Substitutions in a minibinder against a ring-cleavage dioxygenase domain

The target is an extradiol ring-cleavage dioxygenase class III enzyme subunit B domain-containing protein.

Target sequence: MSKKLPVLFIGHGSPMNAILDNSYTKALKKIADEIGRPEAILVVSAHWQTRGTYITYKDEPTQIYDFYGFPEELYNIKYKPKNCEKYSKIILEELKGENIKSTNEWGLDHASWAVLIHMYPKADIPVIEMSLNILLDEEGHYELGKKLYKLREKGILVIGSGNIVHNLMNFREEIDAEPFKWAVDFDKYISDAVKYKQHDKLINYKNVGKIAQLSVPTDEHYLPLLYTAAMQWEKEGAEFEYEGIQNASMSMRCIKIE

Starting binder: MSEPRFEIHTRPGEYRVDLFFPGKKAIITFASKEEIREIIENPEKFEEFVKKYFPEELSPEEKEFVLKLLKAFLRFIEKYF

Structure prediction before any mutation:
Amino acid sequence: MSKKLPVLFIGHGSPMNAILDNSYTKALKKIADEIGRPEAILVVSAHWQTRGTYITYKDEPTQIYDFYGFPEELYNIKYKPKNCEKYSKIILEELKGENIKSTNEWGLDHASWAVLIHMYPKADIPVIEMSLNILLDEEGHYELGKKLYKLREKGILVIGSGNIVHNLMNFREEIDAEPFKWAVDFDKYISDAVKYKQHDKLINYKNVGKIAQLSVPTDEHYLPLLYTAAMQWEKEGAEFEYEGIQNASMSMRCIKIE
Amino acid sequence: MSEPRFEIHTRPGEYRVDLFFPGKKAIITFASKEEIREIIENPEKFEEFVKKYFPEELSPEEKEFVLKLLKAFLRFIEKYF
Repeated sequence: MSKKLPVLFIGHGSPMNAILDNSYTKALKKIADEIGRPEAILVVSAHWQTRGTYITYKDEPTQIYDFYGFPEELYNIKYKPKNCEKYSKIILEELKGENIKSTNEWGLDHASWAVLIHMYPKADIPVIEMSLNILLDEEGHYELGKKLYKLREKGILVIGSGNIVHNLMNFREEIDAEPFKWAVDFDKYISDAVKYKQHDKLINYKNVGKIAQLSVPTDEHYLPLLYTAAMQWEKEGAEFEYEGIQNASMSMRCIKIE
Repeated sequence: MSEPRFEIHTRPGEYRVDLFFPGKKAIITFASKEEIREIIENPEKFEEFVKKYFPEELSPEEKEFVLKLLKAFLRFIEKYF
């Protein structure tokens, strides 16, 4: 049965959300309930940057705690999906000719498991990560994202995992701190571009000037959005499953396209 | 008082860590693993590093946390990068 799955962008934020119960984590659970159970999940991760595009291949991927000094409760979370190699093979075959490589040297960083612990807490769905190739520009990421569309027809839920606004220098300790105006304005600019299918504005986000520079000081958390947007075809719409800014400078916006 | 912590944003050729202290934060990019190792192993280089990123004086306890965080960061990037 070739049911086309939605594609997601998830603003994953702080690893702390893995142990929190708030409006954001409740929204993650609701998204998963609406989607149901995919055959596998492919996460394009803000936290895995490589020369060349890689996917994880190991049948039982290592859980990576790509942070330090957080509460011990966070390190006690175990997220250990199995049967992942089968779907890594399917992805490699579908993307044959796109110069995608595989590796056993990476696993699941918090961009995947800290989100998925809320969406699919039993860890009973195979999960594969895809890296961000540092040799690609914005157009290159978008064009590669287009090639992922067929995975939606193969029971694979594709998640771009990042944050549209991600400025840790201006981070405020209180999770509910009043958002900076530049964060609100940039988040709005990008969400409007998604809503009206203005993908050129997503690719050329730097043209927004100062608020883009403040919101996206480094691009790794923004780039996964281009993969999600690239899989949107003319008749598909976007739904904003969550809207909110944490710590004044991290947009947690979640987008479902179907 | 919140505990010092870090989040990793390293990519090939750019060893970056975002370090959070109570009331302070720094975005730090190292040119190489060797630079990090030299800071960890050489007290004078460690003091220069602290002065560069935390011009207000750190307590002995805060300096100990910075050193511990740098060691953890080096171990992480040696494994994955």

All structures and binding changes here are computed predictions, not measurements.

Q: If you try T10K in the binder, what do you expect for binding?

A: A large predicted decline. Loop residue T10 only grazes the target's Q49. Lysine reaches target W48 and W106 and forms backbone hydrogen bonds with H47 and Q49, but binder F76 loses W106. The new contacts may come at the expense of a better arrangement.

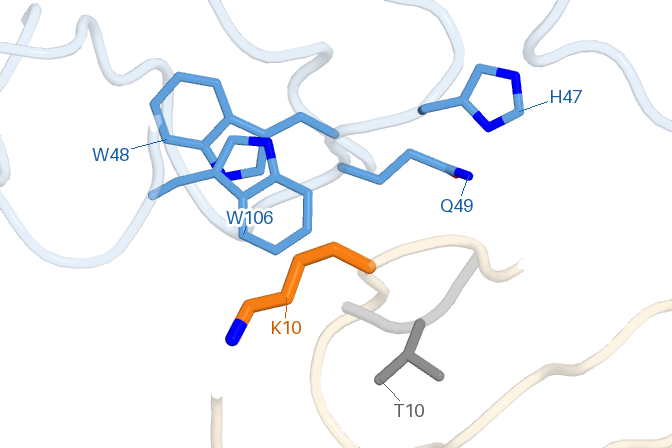
T10K by target H47, W48, Q49 and W106, with the old binder laid onto the new pose (old side chain gray, new orange, target blue). The close-ups each come from a single predicted structure, whose polar contacts are dashed; the discussion ignores those that don't recur across predictions.

Q: Is the E7D, Y80L variant better, worse or the same?

A: Far worse, in the prediction. Binder E7 rests against target F70, and Y80 against target I64 and W106. With both shortened, the binder cannot be placed reliably, and either change could be responsible.

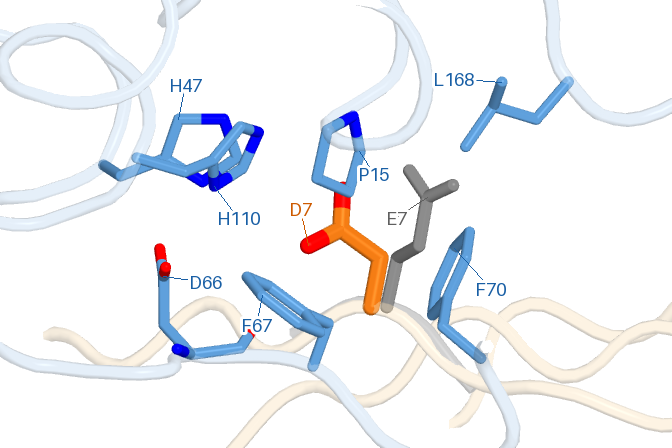
E7D, with target P15, H47, D66, F67 and F70.

Q: Does pairing H9Q with R11F damage binding?

A: It does; modelled binding suffers badly. Both sit in one binder loop. Position 9 keeps target E220 but loses H47, while position 11 keeps target Q49 but loses I134. Their effects cannot be separated here.

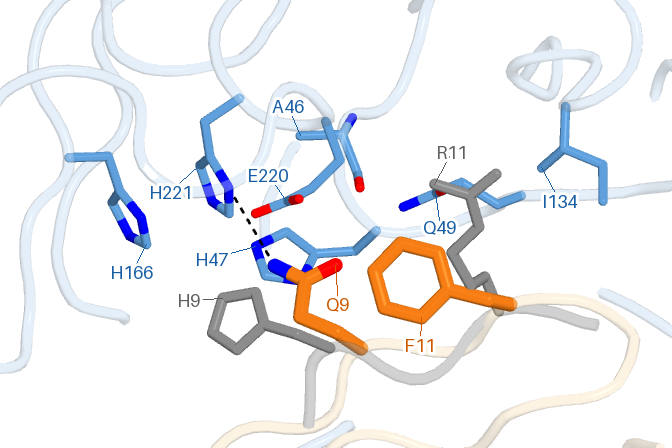
H9Q and R11F, with target H47, Q49, I134 and E220.

Q: What is the verdict on R11Y: tighter, looser or the same?

A: Predicted to be much looser. Tyrosine touches target Q49 but not I134. With target D219 and E220 nearby, a rigid, neutral ring may be a poor replacement for a flexible, positive side chain.

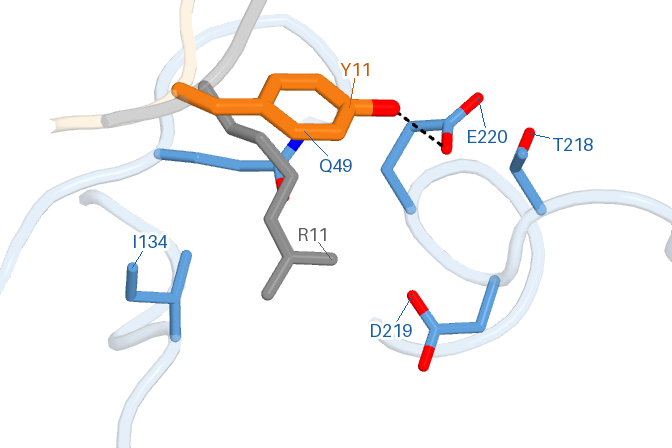
R11Y, with target Q49, I134, D219 and E220.

Q: Any binding benefit from A72V?

A: No predicted benefit, no harm. In the binder's third helix, valine leans on target Y68 as alanine does, and binder K68 adds a hydrogen bond to that tyrosine. A little extra bulk seems to fit, but the working design keeps alanine.

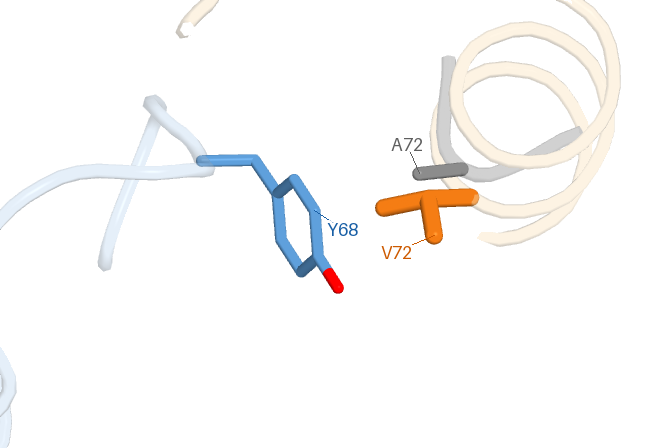
A72V, with target Y68.

Q: Following F6V and I8N, how does the binder compare with the working design?

A: It is expected to bind comparably, so neither is kept. On the binder's first strand, valine preserves both the side-chain contact and the backbone hydrogen bond with target Y68. Position 8 trades packing against target D66 for a backbone bond to it. Backbone pairing may matter more here than side-chain size.

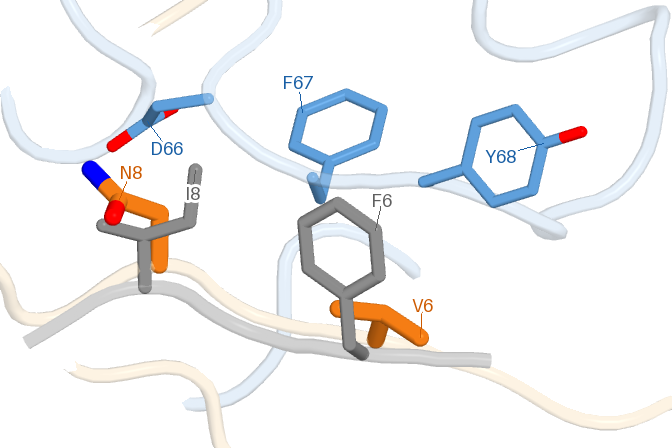
F6V and I8N, with target D66, F67 and Y68.

Q: What would you anticipate from R5V with F6V?

A: Essentially no predicted change, and the working design stands. V6 again holds target Y68. V5 keeps target F70 but gives up G69, which binder F65 picks up, perhaps in compensation.

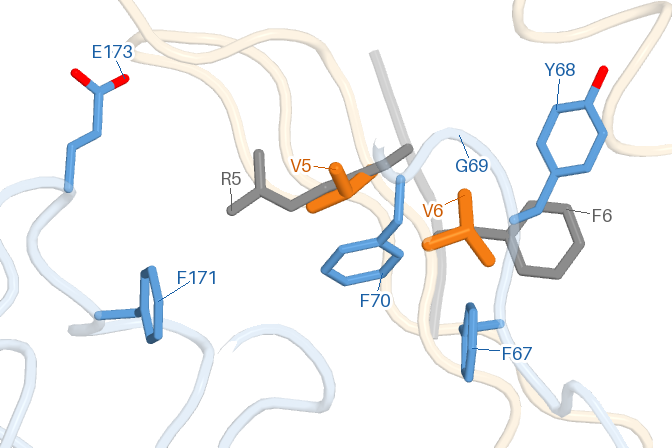
R5V and F6V, with target Y68, G69 and F70.

Q: Is E3F better, worse or the same?

A: Better, by prediction, and it joins the working design. In the binder's opening loop, glutamate hardly reaches target G69, whereas phenylalanine lies against G69, F70 and P71. This nonpolar patch probably suits a ring more than a charge. Binder M1 also gains target F171, and I8 gains target Y68.

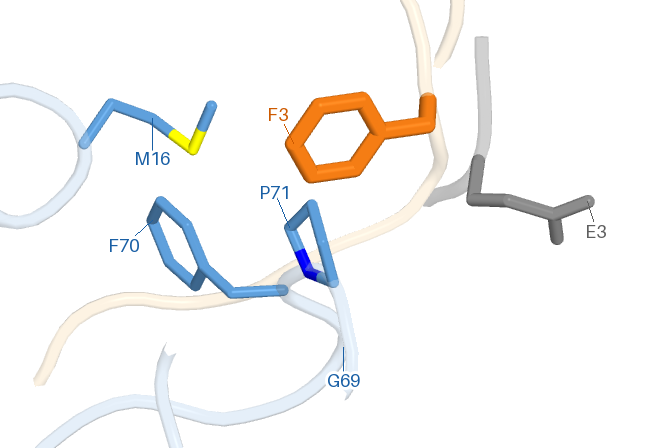
E3F, with target M16, G69, F70 and P71.

Q: Do A72L and F76Y together harm binding?

A: They do; predicted binding falls sharply. Binder L72 loses target Y68. Residue 76, on the same helix, leaves target I64, D66 and Y68 for W48, W106 and a hydrogen bond to the Q49 backbone. The binder shifts, breaking its F6 backbone bond with target Y68. Either larger side chain might be crowding the helix out of place.

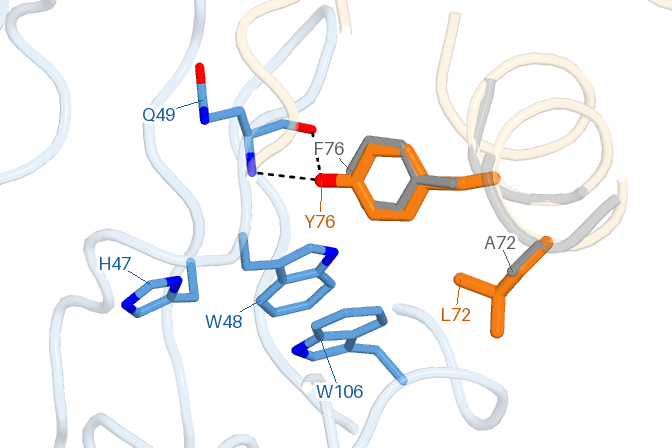
F76Y and A72L, with target H47, W48, Q49 and W106 and the old binder laid onto the new pose.

Q: Tighter, looser or the same with R5Y and R11K?

A: Tighter in the model, and both are carried forward. Y5 covers target G69 and F70 as arginine does, and a ring may suit them better. K11 keeps target Q49 and the positive charge but loses I134, so that contact looks dispensable. Binder E7 gains target P15, M1 trades target F171 for F70, and I8 loses target Y68. Neither substitution can claim the improvement alone.

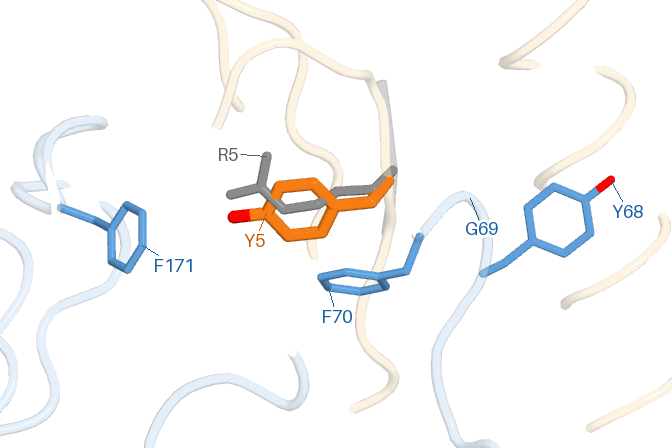
R5Y, with target Y68, G69, F70 and F171.

Q: Is there anything to gain from F6K?

A: No, it is a large predicted liability. Lysine retains both contacts with target Y68, although binder E7 loses target P15 and K25 loses target L168. Since valine is tolerated in two earlier pairs, this strand position probably prefers a hydrophobic side chain to a charged one.

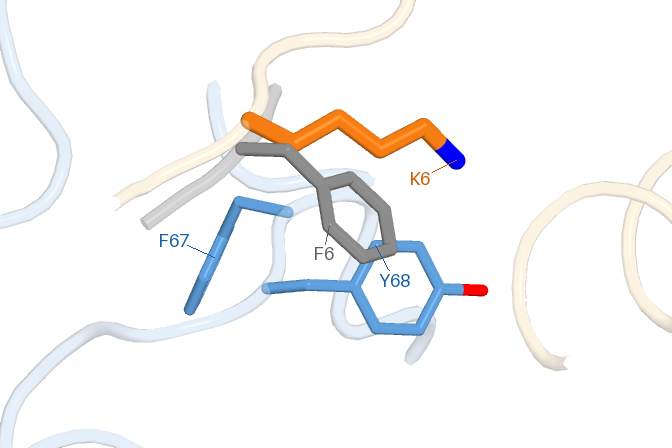
F6K, with target F67 and Y68.

Q: After R75E, how does the variant compare with the working design?

A: Its computed binding is comparable, and arginine stays. Neither side chain at this third-helix position makes lasting contact with the target, which may be why reversing the charge matters so little.

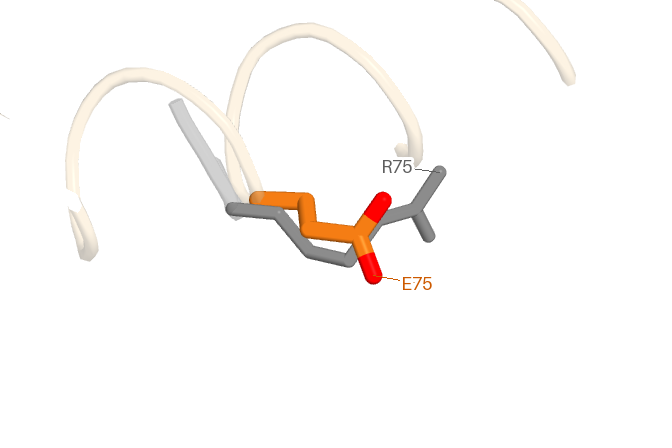
R75E, with no target residue close enough to draw.

Q: What would you expect from P4E?

A: A predicted decline. Both residues only brush target G69, so contacts do not explain it. Proline may stiffen the binder loop between F3 and Y5.

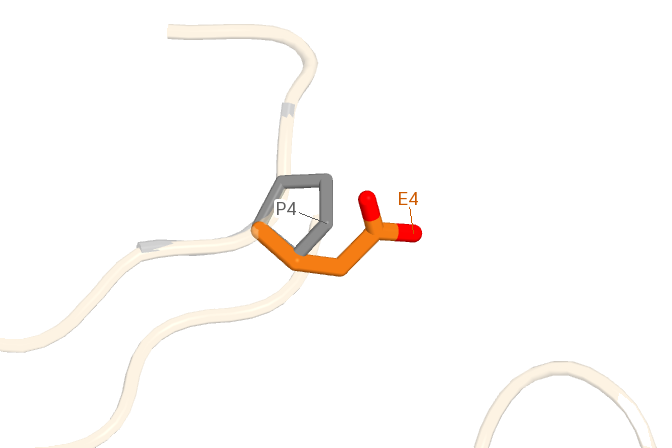
P4E, with no target residue close enough to draw.

Q: Is I8L with K68R better, worse or the same?

A: Much worse, as modelled. In the working design, binder I8 both touches target D66 and shares a backbone hydrogen bond with it; leucine keeps only the touch. Binder residue 68 loses its faint contact with target Y68, and the binder's contacts with target P15 and L168 also go. Weaker strand pairing is a plausible cause, though neither substitution is isolated.

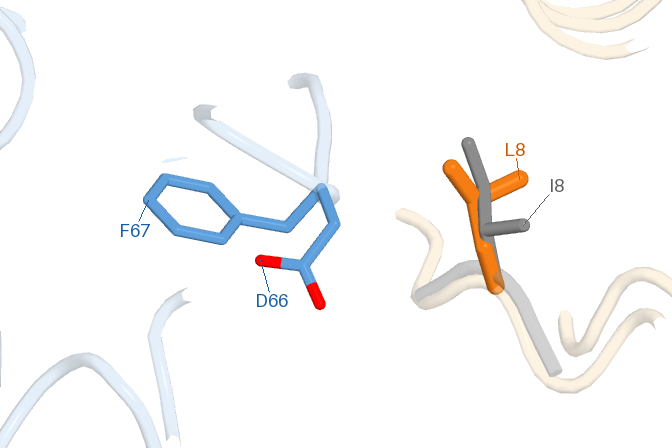
I8L, with target D66 and F67.

Q: Does A26P with A72G hurt binding?

A: It does; the predicted loss is large. Binder position 26 has no stable target contact either way, but proline could distort the third strand. Glycine at 72 nearly loses target Y68 and could loosen the helix. New contacts with target F171 and Y68 elsewhere in the binder do not make up for it.

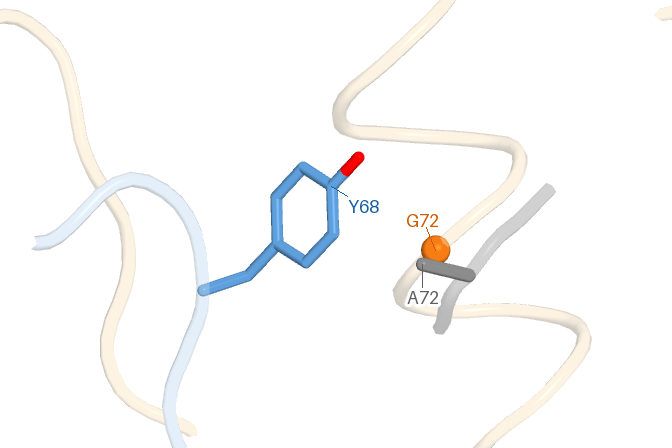
A72G, with target Y68.

Q: And the verdict on H9S with F81N?

A: Predicted to be far looser. Binder H9 rests on target H47, while serine only skims Q49. At the binder's tail, asparagine loses a marginal contact with target W106. Both variants that replace H9 lose H47 and fare badly, suggesting that the histidine matters, though each carries a second change.

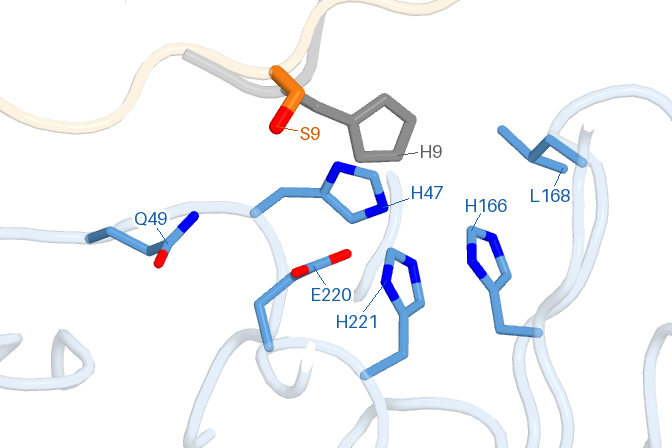
H9S, with target H47, Q49, H166 and E220.

The best design carries E3F, R5Y and R11K, and is predicted to bind far better than the start, with a confidently modelled interface.

Final binder: MSFPYFEIHTKPGEYRVDLFFPGKKAIITFASKEEIREIIENPEKFEEFVKKYFPEELSPEEKEFVLKLLKAFLRFIEKYF

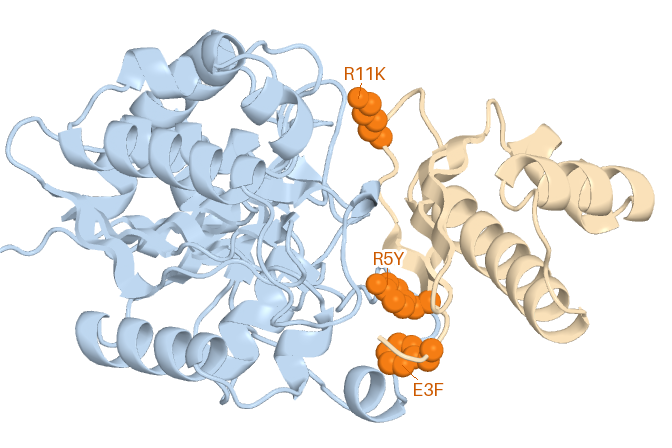
The final complex, with the target pale blue, the binder pale orange and side chains that differ from the start as orange spheres.

The predictions favor a binder that pairs its first strand with the backbone of target D66 and Y68, through positions 8 and 6, and covers target M16, G69, F70 and P71 with nonpolar surface. An aromatic ring at binder position 3 has the clearest support. Tyrosine at 5 with lysine at 11 helps as a pair. Position 6 suits a hydrophobic residue, 11 a flexible positive one, and 72 a small one such as alanine or valine.

The predictions also favor keeping binder P4 and, less certainly, E7 against target P15 and F70, H9 against target H47, and the rings of F76 and Y80 against target I64 and W106. Binder D18, F20, K25 and I27 cover target L168 and M169, but are never varied. Avoid lysine at binder positions 6 and 10 and rings at 11, and be wary of proline at 26, glycine or leucine at 72, and changes that disturb the strand pairing.